Interviewer: The target is phage tail assembly chaperone protein (E, or 41 or 14), possibly one domain of it: MFKINQAPTFTRDVSIQIPDGEGFTEAELKTTFRAMPISEADGFDLSTGSGTLDFLKAVVVSFDNLVDDDDNPVPSTPEQISQELDKAYIRLGLVSGYFKGLHKGTLGN

The starting nanobody, numbered sequentially along its chain: QVQLVESGGGLVQAGGSLRLSCAASGFKFIILAMAWYRQAPGKEREWVAAITLVLDRTKYADSVKGRFTISRDNAKNTVYLQMNSLKPEDTAVYYCYVYSVDEYWGQGTQVTVSA

Predicted starting complex, target first:
């Protein structure tokens, strides 16, 4: 039997474009998200910085591979998550990573 | 250097059509969305239409639904606004907008719809 009131999570290795000179380097940010119904996600204005921030605050549960400058693990506390979401390049990658594989006709890519 | 170049504005009679174009260049990062906004004299700038590239979804303001169509060129970072059945109340400066690592605005193109 399929339960209709689930609030599932999923984890993705999200590609982040980190500004570096006149371009970027890429790194993976292992992110656990809450799965949000598409009708609810449509309620966020994903064409603006403030709308994407509000969306990401609603769906980001944890970052699972954070390290400091010495490669020591950093806990994914609510404060640490808020600090990462303050960075526009992190938000850009997270929105893209959340919807990857949800696009009609491109599932499994 | 990031550039947004709008074109296609002008003077047209009510019931007529115009097609706006916005060519985006110099973007190094993923573009999440492209949109059109407009500002009439003495009014606040208002959203007209958007296309979110992560969802490949289009959205329209109620005042333009059924008359305006936003689209993009898949091979280029160019967004279009096809404006049909134009009304005098559509008269405004139309601004191209791109959301990427930041929010980017064009300088605007004037659309004037005469009665």
């Amino acid at each position: 039997m399929f339960k209709i009131n689930q609030a599932p999570t999923f984890t993705r290795d999200v590609s982040i474009q980190i500004p570096d000179g006149e371009g970027f380097t890429e790194a993976e940010l292992k992110t656990t998200f809450r799965a949000m119904p598409i009708s609810e996600a449509d309620g966020f204005d994903l064409s603006t910085g403030s709308g994407t921030l509000d969306f990401l605050k609603a769906v980001v549960v944890s970052f699972d591979n954070l390290v400091d400058d010495d490669d020591n693990p950093v806990p994914s506390t609510p404060e640490q998550i808020s600090q990462e979401l303050d960075k526009a390049y992190i938000r850009l990658g997270l929105v893209s990573g959340y919807f990857k594989g949800l696009h009609k006709g491109t599932l499994g890519n | 250097q990031v550039q947004l170049v709008e074109s296609g504005g002008g003077l047209v009679q009510a019931g007529g059509s115009l097609r706006l174009s916005c060519a985006a260049s110099g973007f190094k990062f993923i573009i999440l969305a492209m949109a059109w906004y407009r500002q009439a004299p003495g009014k606040e700038r208002e959203w007209v239409a958007a296309i979110t590239l992560v969802l490949d979804r289009t959205k329209y303001a109620d005042s333009v639904k059924g008359r305006f169509t936003i689209s993009r060129d898949n091979a280029k970072n160019t967004v279009y606004l096809q404006m049909n059945s134009l009304k005098p109340e559509d008269t405004a400066v139309y601004y191209c907008y791109v959301y990427s690592v930041d929010e980017y605005w064009g300088q605007g193109t004037q659309v004037t719809v005469s009665a």

Designer: Every structure and binding outcome here is predicted, not measured.

Interviewer: Is a nanobody with Ile30→Ser, Arg57→Ser and Tyr99→Leu predicted to bind more strongly or weakly than the starting reference?

Designer: Far more weakly. In the reference, Ile30 touches the target's Gln17 and Leu92, Arg57 forms a salt bridge with its Asp42, and Tyr99 lies along its Ser47 to Gly49 and Thr52. The variant has no reliable placement, and no single mutation can be blamed.

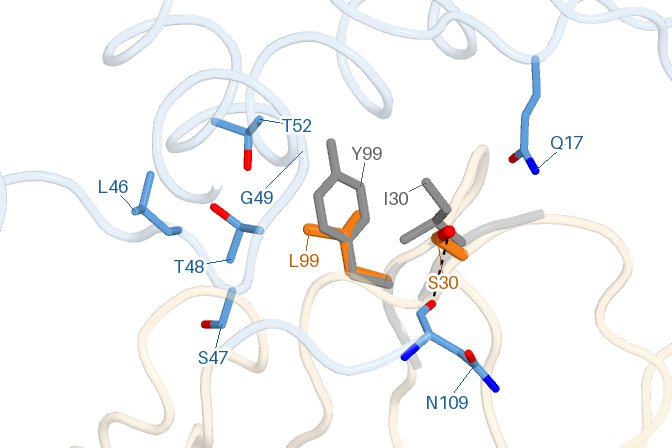
Tyr99→Leu and Ile30→Ser near target Gln17 and Ser47, with old side chains gray, new ones orange and target residues blue. Throughout, dashed lines are the polar contacts of just the one model drawn; the text goes by what most predictions agree on, which may be fewer bonds.

Interviewer: Are Ala50→Asn and Val101→Leu likely to strengthen binding?

Designer: Yes, likely. In CDR2, Asn50 hydrogen-bonds to target Ser47, where alanine had no lasting contact. In CDR3, Leu101 meets target Ala88 and Tyr89, as valine did, and binder Lys59 gains a salt bridge to target Asp42. Either mutation could be responsible, and both enter the reference.

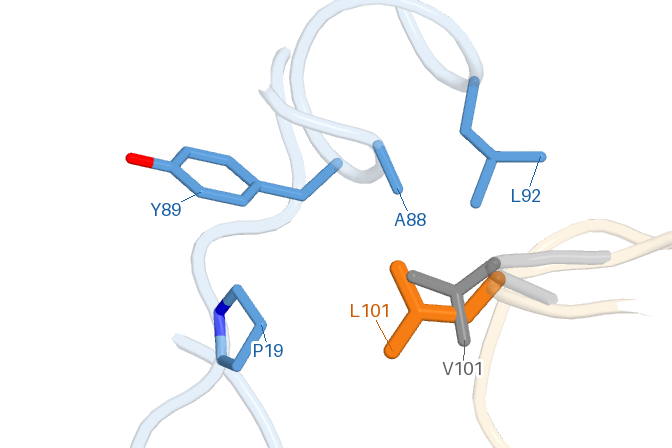
Val101→Leu beside target Ala88, Tyr89 and Leu92.

Interviewer: Predict the consequence of Ile30→Arg for target engagement.

Designer: Probably much weaker engagement. This CDR1 isoleucine rests against target Gln17 and Leu92, while its backbone hydrogen-bonds to that glutamine. With arginine, no convincing binding arrangement emerges. A long, charged side chain presumably suits the partly hydrophobic spot poorly.

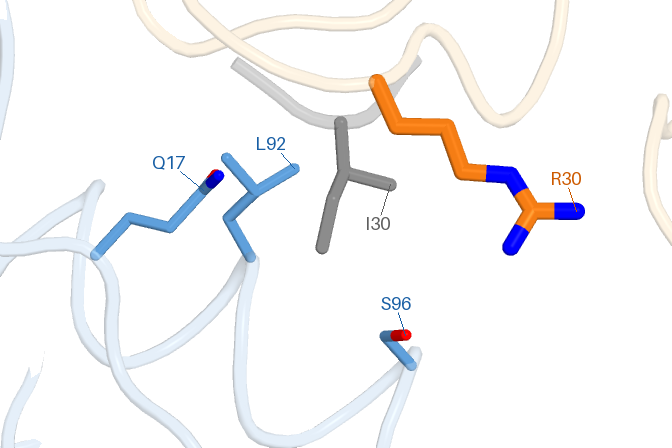
Ile30→Arg, overlaid on the reference pose, near target Gln17, Leu92 and Ser96.

Interviewer: Does Leu55→Tyr strengthen the nanobody's hold?

Designer: No, predicted binding stays roughly where it was. The CDR2 leucine touches target Phe99. Tyrosine keeps that contact, reaches the target's Ile38 and His103, and hydrogen-bonds to its Asp42. Why those additions bring no benefit is unclear, and leucine stays.

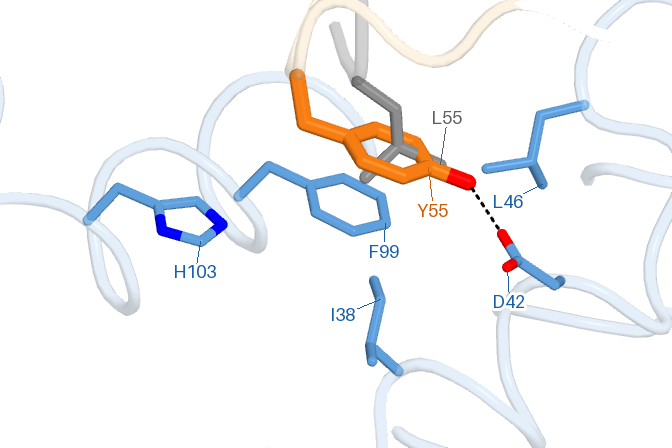
Leu55→Tyr among target Ile38, Asp42, Phe99 and His103.

Interviewer: With Tyr99→Leu alone, should we expect a stronger or weaker binder?

Designer: A much weaker one. Leucine still meets target Ser47 and Thr48, but loses Gly49 and both the packing and the hydrogen bond with target Thr52. Binder Lys59 also loses its salt bridge. Leucine seems unable to cover this target loop as a flat ring does.

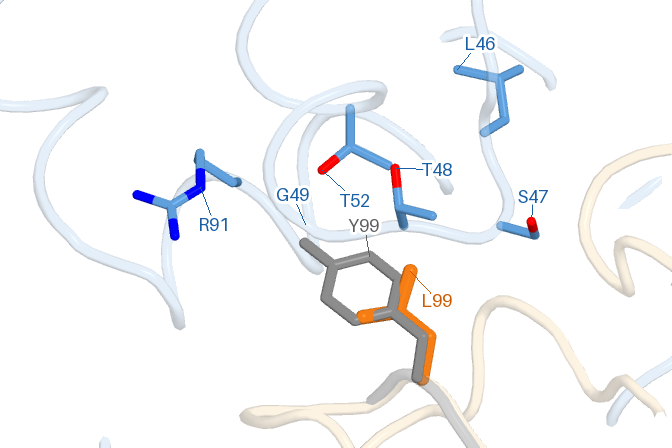
Tyr99→Leu against target Ser47, Thr48, Gly49 and Thr52.

Interviewer: Are Lys28→Thr and Leu101→Val likely to improve binding?

Designer: No, they probably weaken it. Lys28 in CDR1 hydrogen-bonds to the backbone of target Glu22, which the shorter threonine only grazes. Val101 keeps target Ala88 but loses Tyr89. The nanobody shifts, bringing its Ile30 and Val54 against target Leu102. Lost reach at either mutated position could matter.

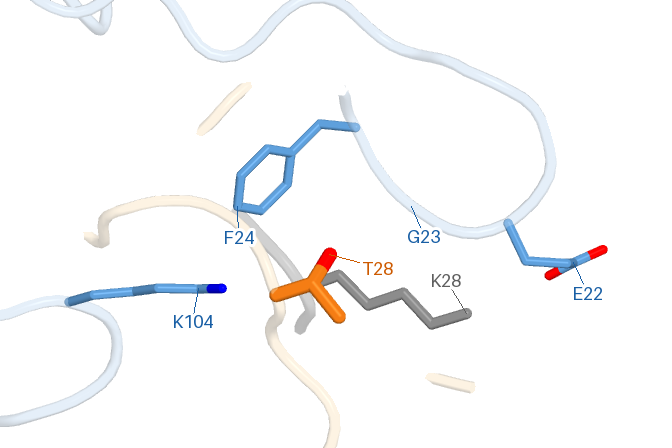
Lys28→Thr near target Glu22, Gly23 and Phe24.

Interviewer: What would Phe29→Leu with Ile30→Tyr do to engagement?

Designer: Probably weaken it greatly. Leu29 retains the target's Gln17, Phe24 and Leu92 but loses its Pro19. Tyr30 keeps isoleucine's contacts and adds target Gly93 and Ser96. The missing phenylalanine ring may matter, or tyrosine may be too bulky; this trial cannot separate them.

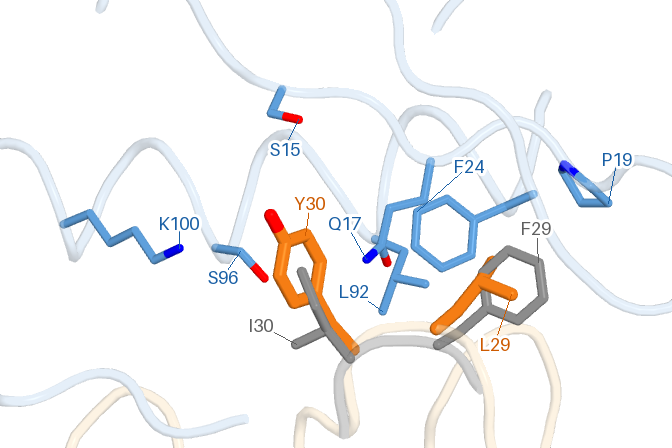
Ile30→Tyr and Phe29→Leu around target Gln17, Pro19, Phe24 and Leu92.

Interviewer: Do Ile30→Pro and Tyr97→Ser tighten the hold?

Designer: No, predicted binding gets far weaker. Proline, which has no backbone NH to donate, loses the hydrogen bond to target Gln17 and touches only Leu92. In CDR3, Ser97 gives up tyrosine's packing and hydrogen bond with target Ser47. Binder Lys59's salt bridge disappears too, so several losses may contribute.

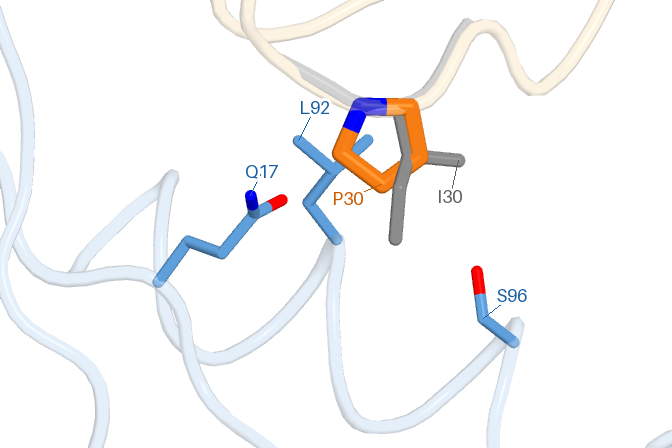
Ile30→Pro beside target Gln17, Leu92 and Ser96.

Interviewer: Is the variant with Leu32→Gln, Asn50→Ala and Thr52→Ile stronger or weaker than the reference?

Designer: Stronger, by prediction. Leu32 in CDR1 offers only hydrophobic contact with target Leu92 and Val95. Glutamine keeps Val95 and hydrogen-bonds to the target's Thr52 and Leu46 backbone. In CDR2, Ile52 touches target Leu46, as threonine did, and adds Ser47.

These gains apparently outweigh losing Asn50's hydrogen bond, Lys59's salt bridge and Tyr99's packing against target Thr52. The three mutations enter the reference together, with individual credit unresolved.

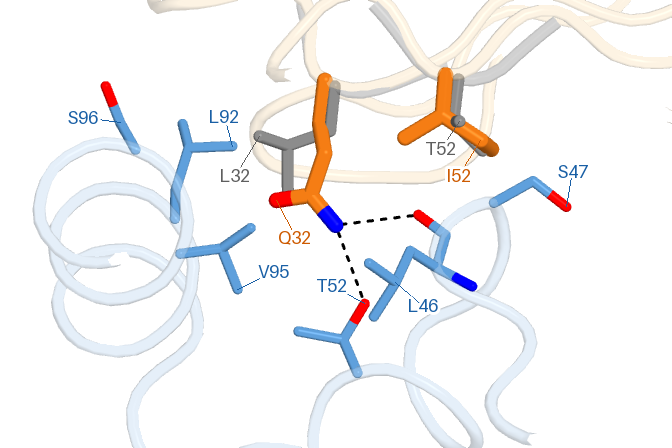
Leu32→Gln and Thr52→Ile near target Leu46, Ser47, Thr52 and Val95.

Interviewer: Are Gln32→Tyr and Val54→Trp likely to strengthen binding?

Designer: No, they probably weaken it severely. Large rings replace the hydrogen-bonding glutamine and a small CDR2 valine that touches target Phe99. The complex cannot be modelled with confidence, so crowding and lost hydrogen bonds are only possible explanations.

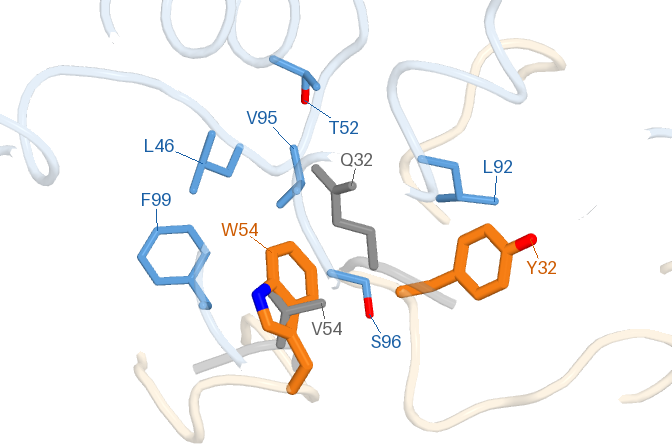
Gln32→Tyr and Val54→Trp, overlaid on the reference pose, near target Leu46, Thr52, Val95 and Phe99.

Interviewer: Predict the effect of Ile52→Tyr with Leu55→Phe.

Designer: Probably no change in engagement. Tyr52 meets target Leu46 and Ser47 just as isoleucine does, while Phe55 keeps target Phe99 and adds Leu46. There seems to be room for rings here but no reward, so the reference stands.

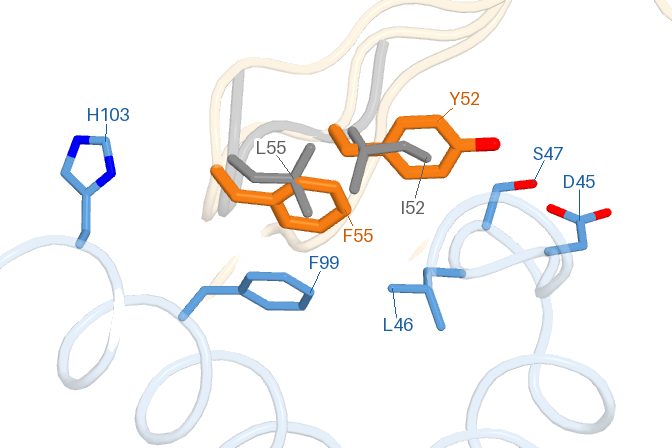
Ile52→Tyr and Leu55→Phe beside target Leu46, Ser47 and Phe99.

Interviewer: Do Phe29→Gly, Ile30→Ala and Arg57→His improve the grip?

Designer: No, predicted binding gets weaker. Gly29 and Ala30 lose their hold on target Gln17 and only brush Phe24 and Leu92, respectively. His57 scarcely reaches target Asp42, arginine's salt-bridge partner. The binder's Lys28 and Leu101 trade earlier contacts for target Phe24, which apparently does not compensate.

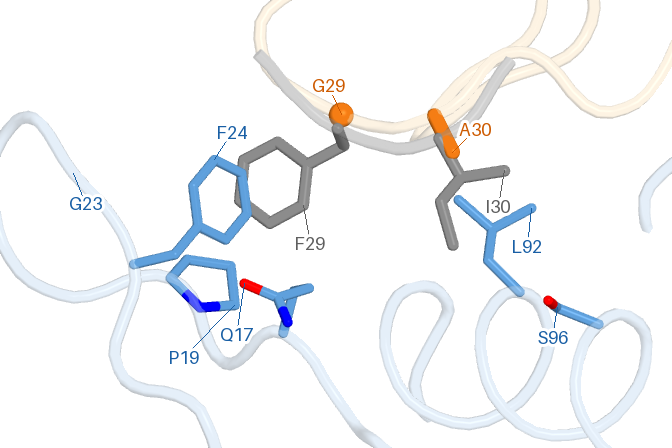
Phe29→Gly and Ile30→Ala near target Gln17, Pro19, Phe24 and Leu92.

Interviewer: Does Tyr99→Phe make a stronger or weaker binder?

Designer: Neither; it is predicted to be on par with the reference, which keeps tyrosine. Both rings lie against target Ser47, Thr48 and Gly49. Given leucine's earlier result, the ring appears to matter more than the hydroxyl.

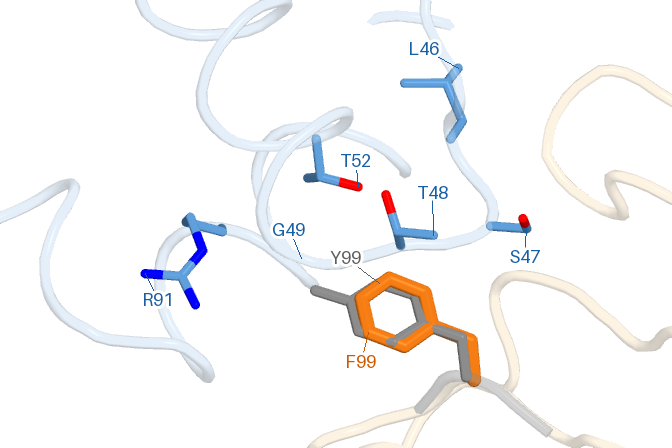
Tyr99→Phe against target Ser47, Thr48 and Gly49.

Interviewer: Is Leu55→Ala likely to strengthen binding?

Designer: Yes, likely, and it joins the reference. Alanine still touches target Phe99, while binder Val54 gains target Ser96 and binder Arg57 gains target Ile38. Larger side chains at position 55 brought no improvement, so perhaps a small one lets CDR2 settle more snugly.

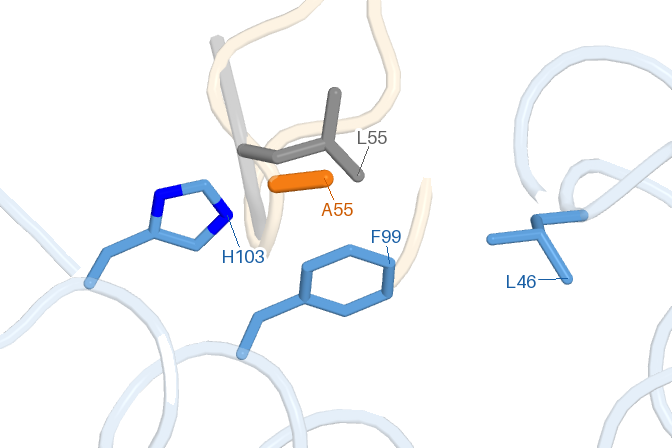
Leu55→Ala near target Leu46, Phe99 and His103.

Interviewer: What do you expect from Val54→Gln with Tyr99→Phe?

Designer: Probably no change in engagement. Gln54 keeps valine's contact with target Ser96 and adds a hydrogen bond to it. The binder's Phe99 preserves the ring packing but lacks the bond tyrosine now makes to the backbone of target Gly49. These changes may cancel or may both be minor, and neither is kept.

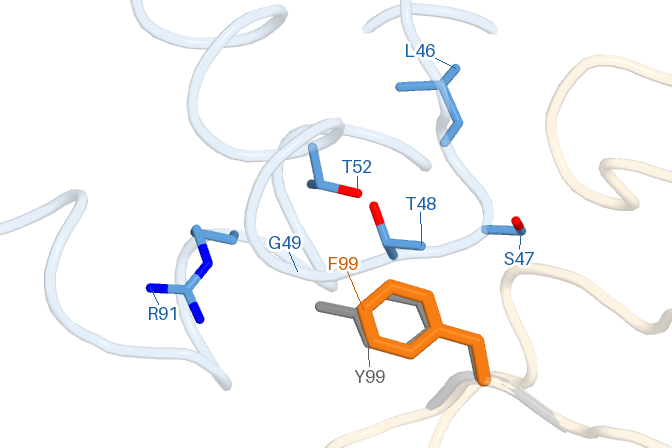
Tyr99→Phe alongside target Ser47, Thr48 and Gly49.

Interviewer: Does Arg57→Gln strengthen the hold?

Designer: No, predicted binding stays about the same. Glutamine only skims target Ile38 and Asp42, giving up arginine's packing and salt bridge. That charge pair seems dispensable here, perhaps because water competes for it. Arginine stays.

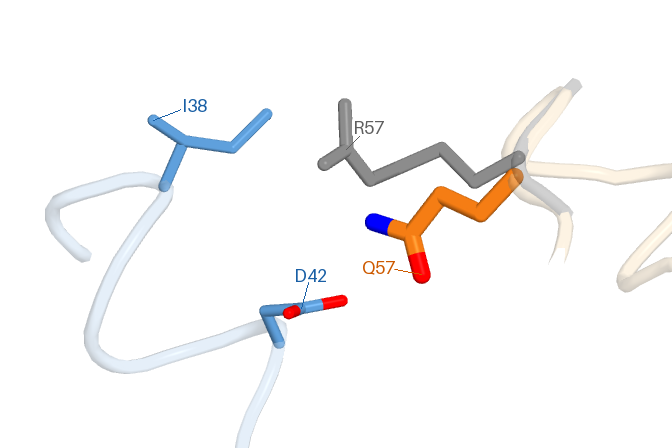
Arg57→Gln near target Ile38 and Asp42.

Interviewer: Which design comes out best overall?

Designer: The one carrying Leu32→Gln, Thr52→Ile, Leu55→Ala and Val101→Leu, predicted to bind far better than the start, with a confidently modelled interface: QVQLVESGGGLVQAGGSLRLSCAASGFKFIIQAMAWYRQAPGKEREWVAAIILVADRTKYADSVKGRFTISRDNAKNTVYLQMNSLKPEDTAVYYCYVYSLDEYWGQGTQVTVSA

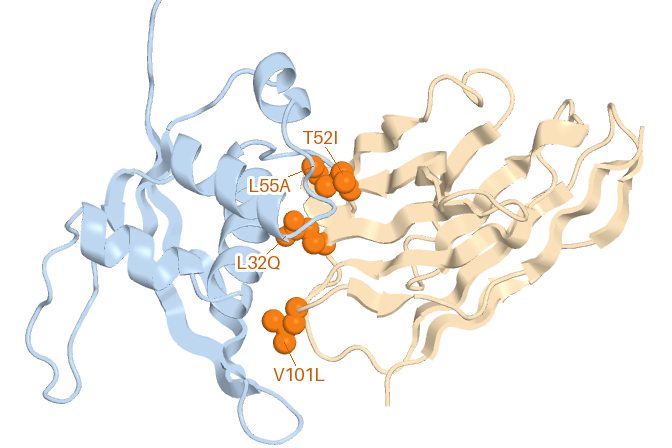
The final complex, with the target pale blue, the binder pale orange and side chains that differ from the start as orange spheres.

Interviewer: What does this target want from a binder?

Designer: The predictions favor Phe29 and Ile30 on the patch formed by the target's Gln17, Pro19, Phe24 and Leu92. They favor an aromatic ring at binder position 99 along target Ser47 to Gly49, with Tyr97 beside it, and a small residue at 55 against target Phe99.

They also support a hydrogen-bonding glutamine at binder position 32, isoleucine at 52 against target Leu46, and leucine at 101 against target Tyr89 and Leu92, although these, like Phe29 and Tyr97, were never changed alone.

They argue against arginine at 30, leucine at 99, and large rings at 32 and 54 together. Salt bridges to target Asp42 appear optional, and extra contacts alone do not assure better predicted binding.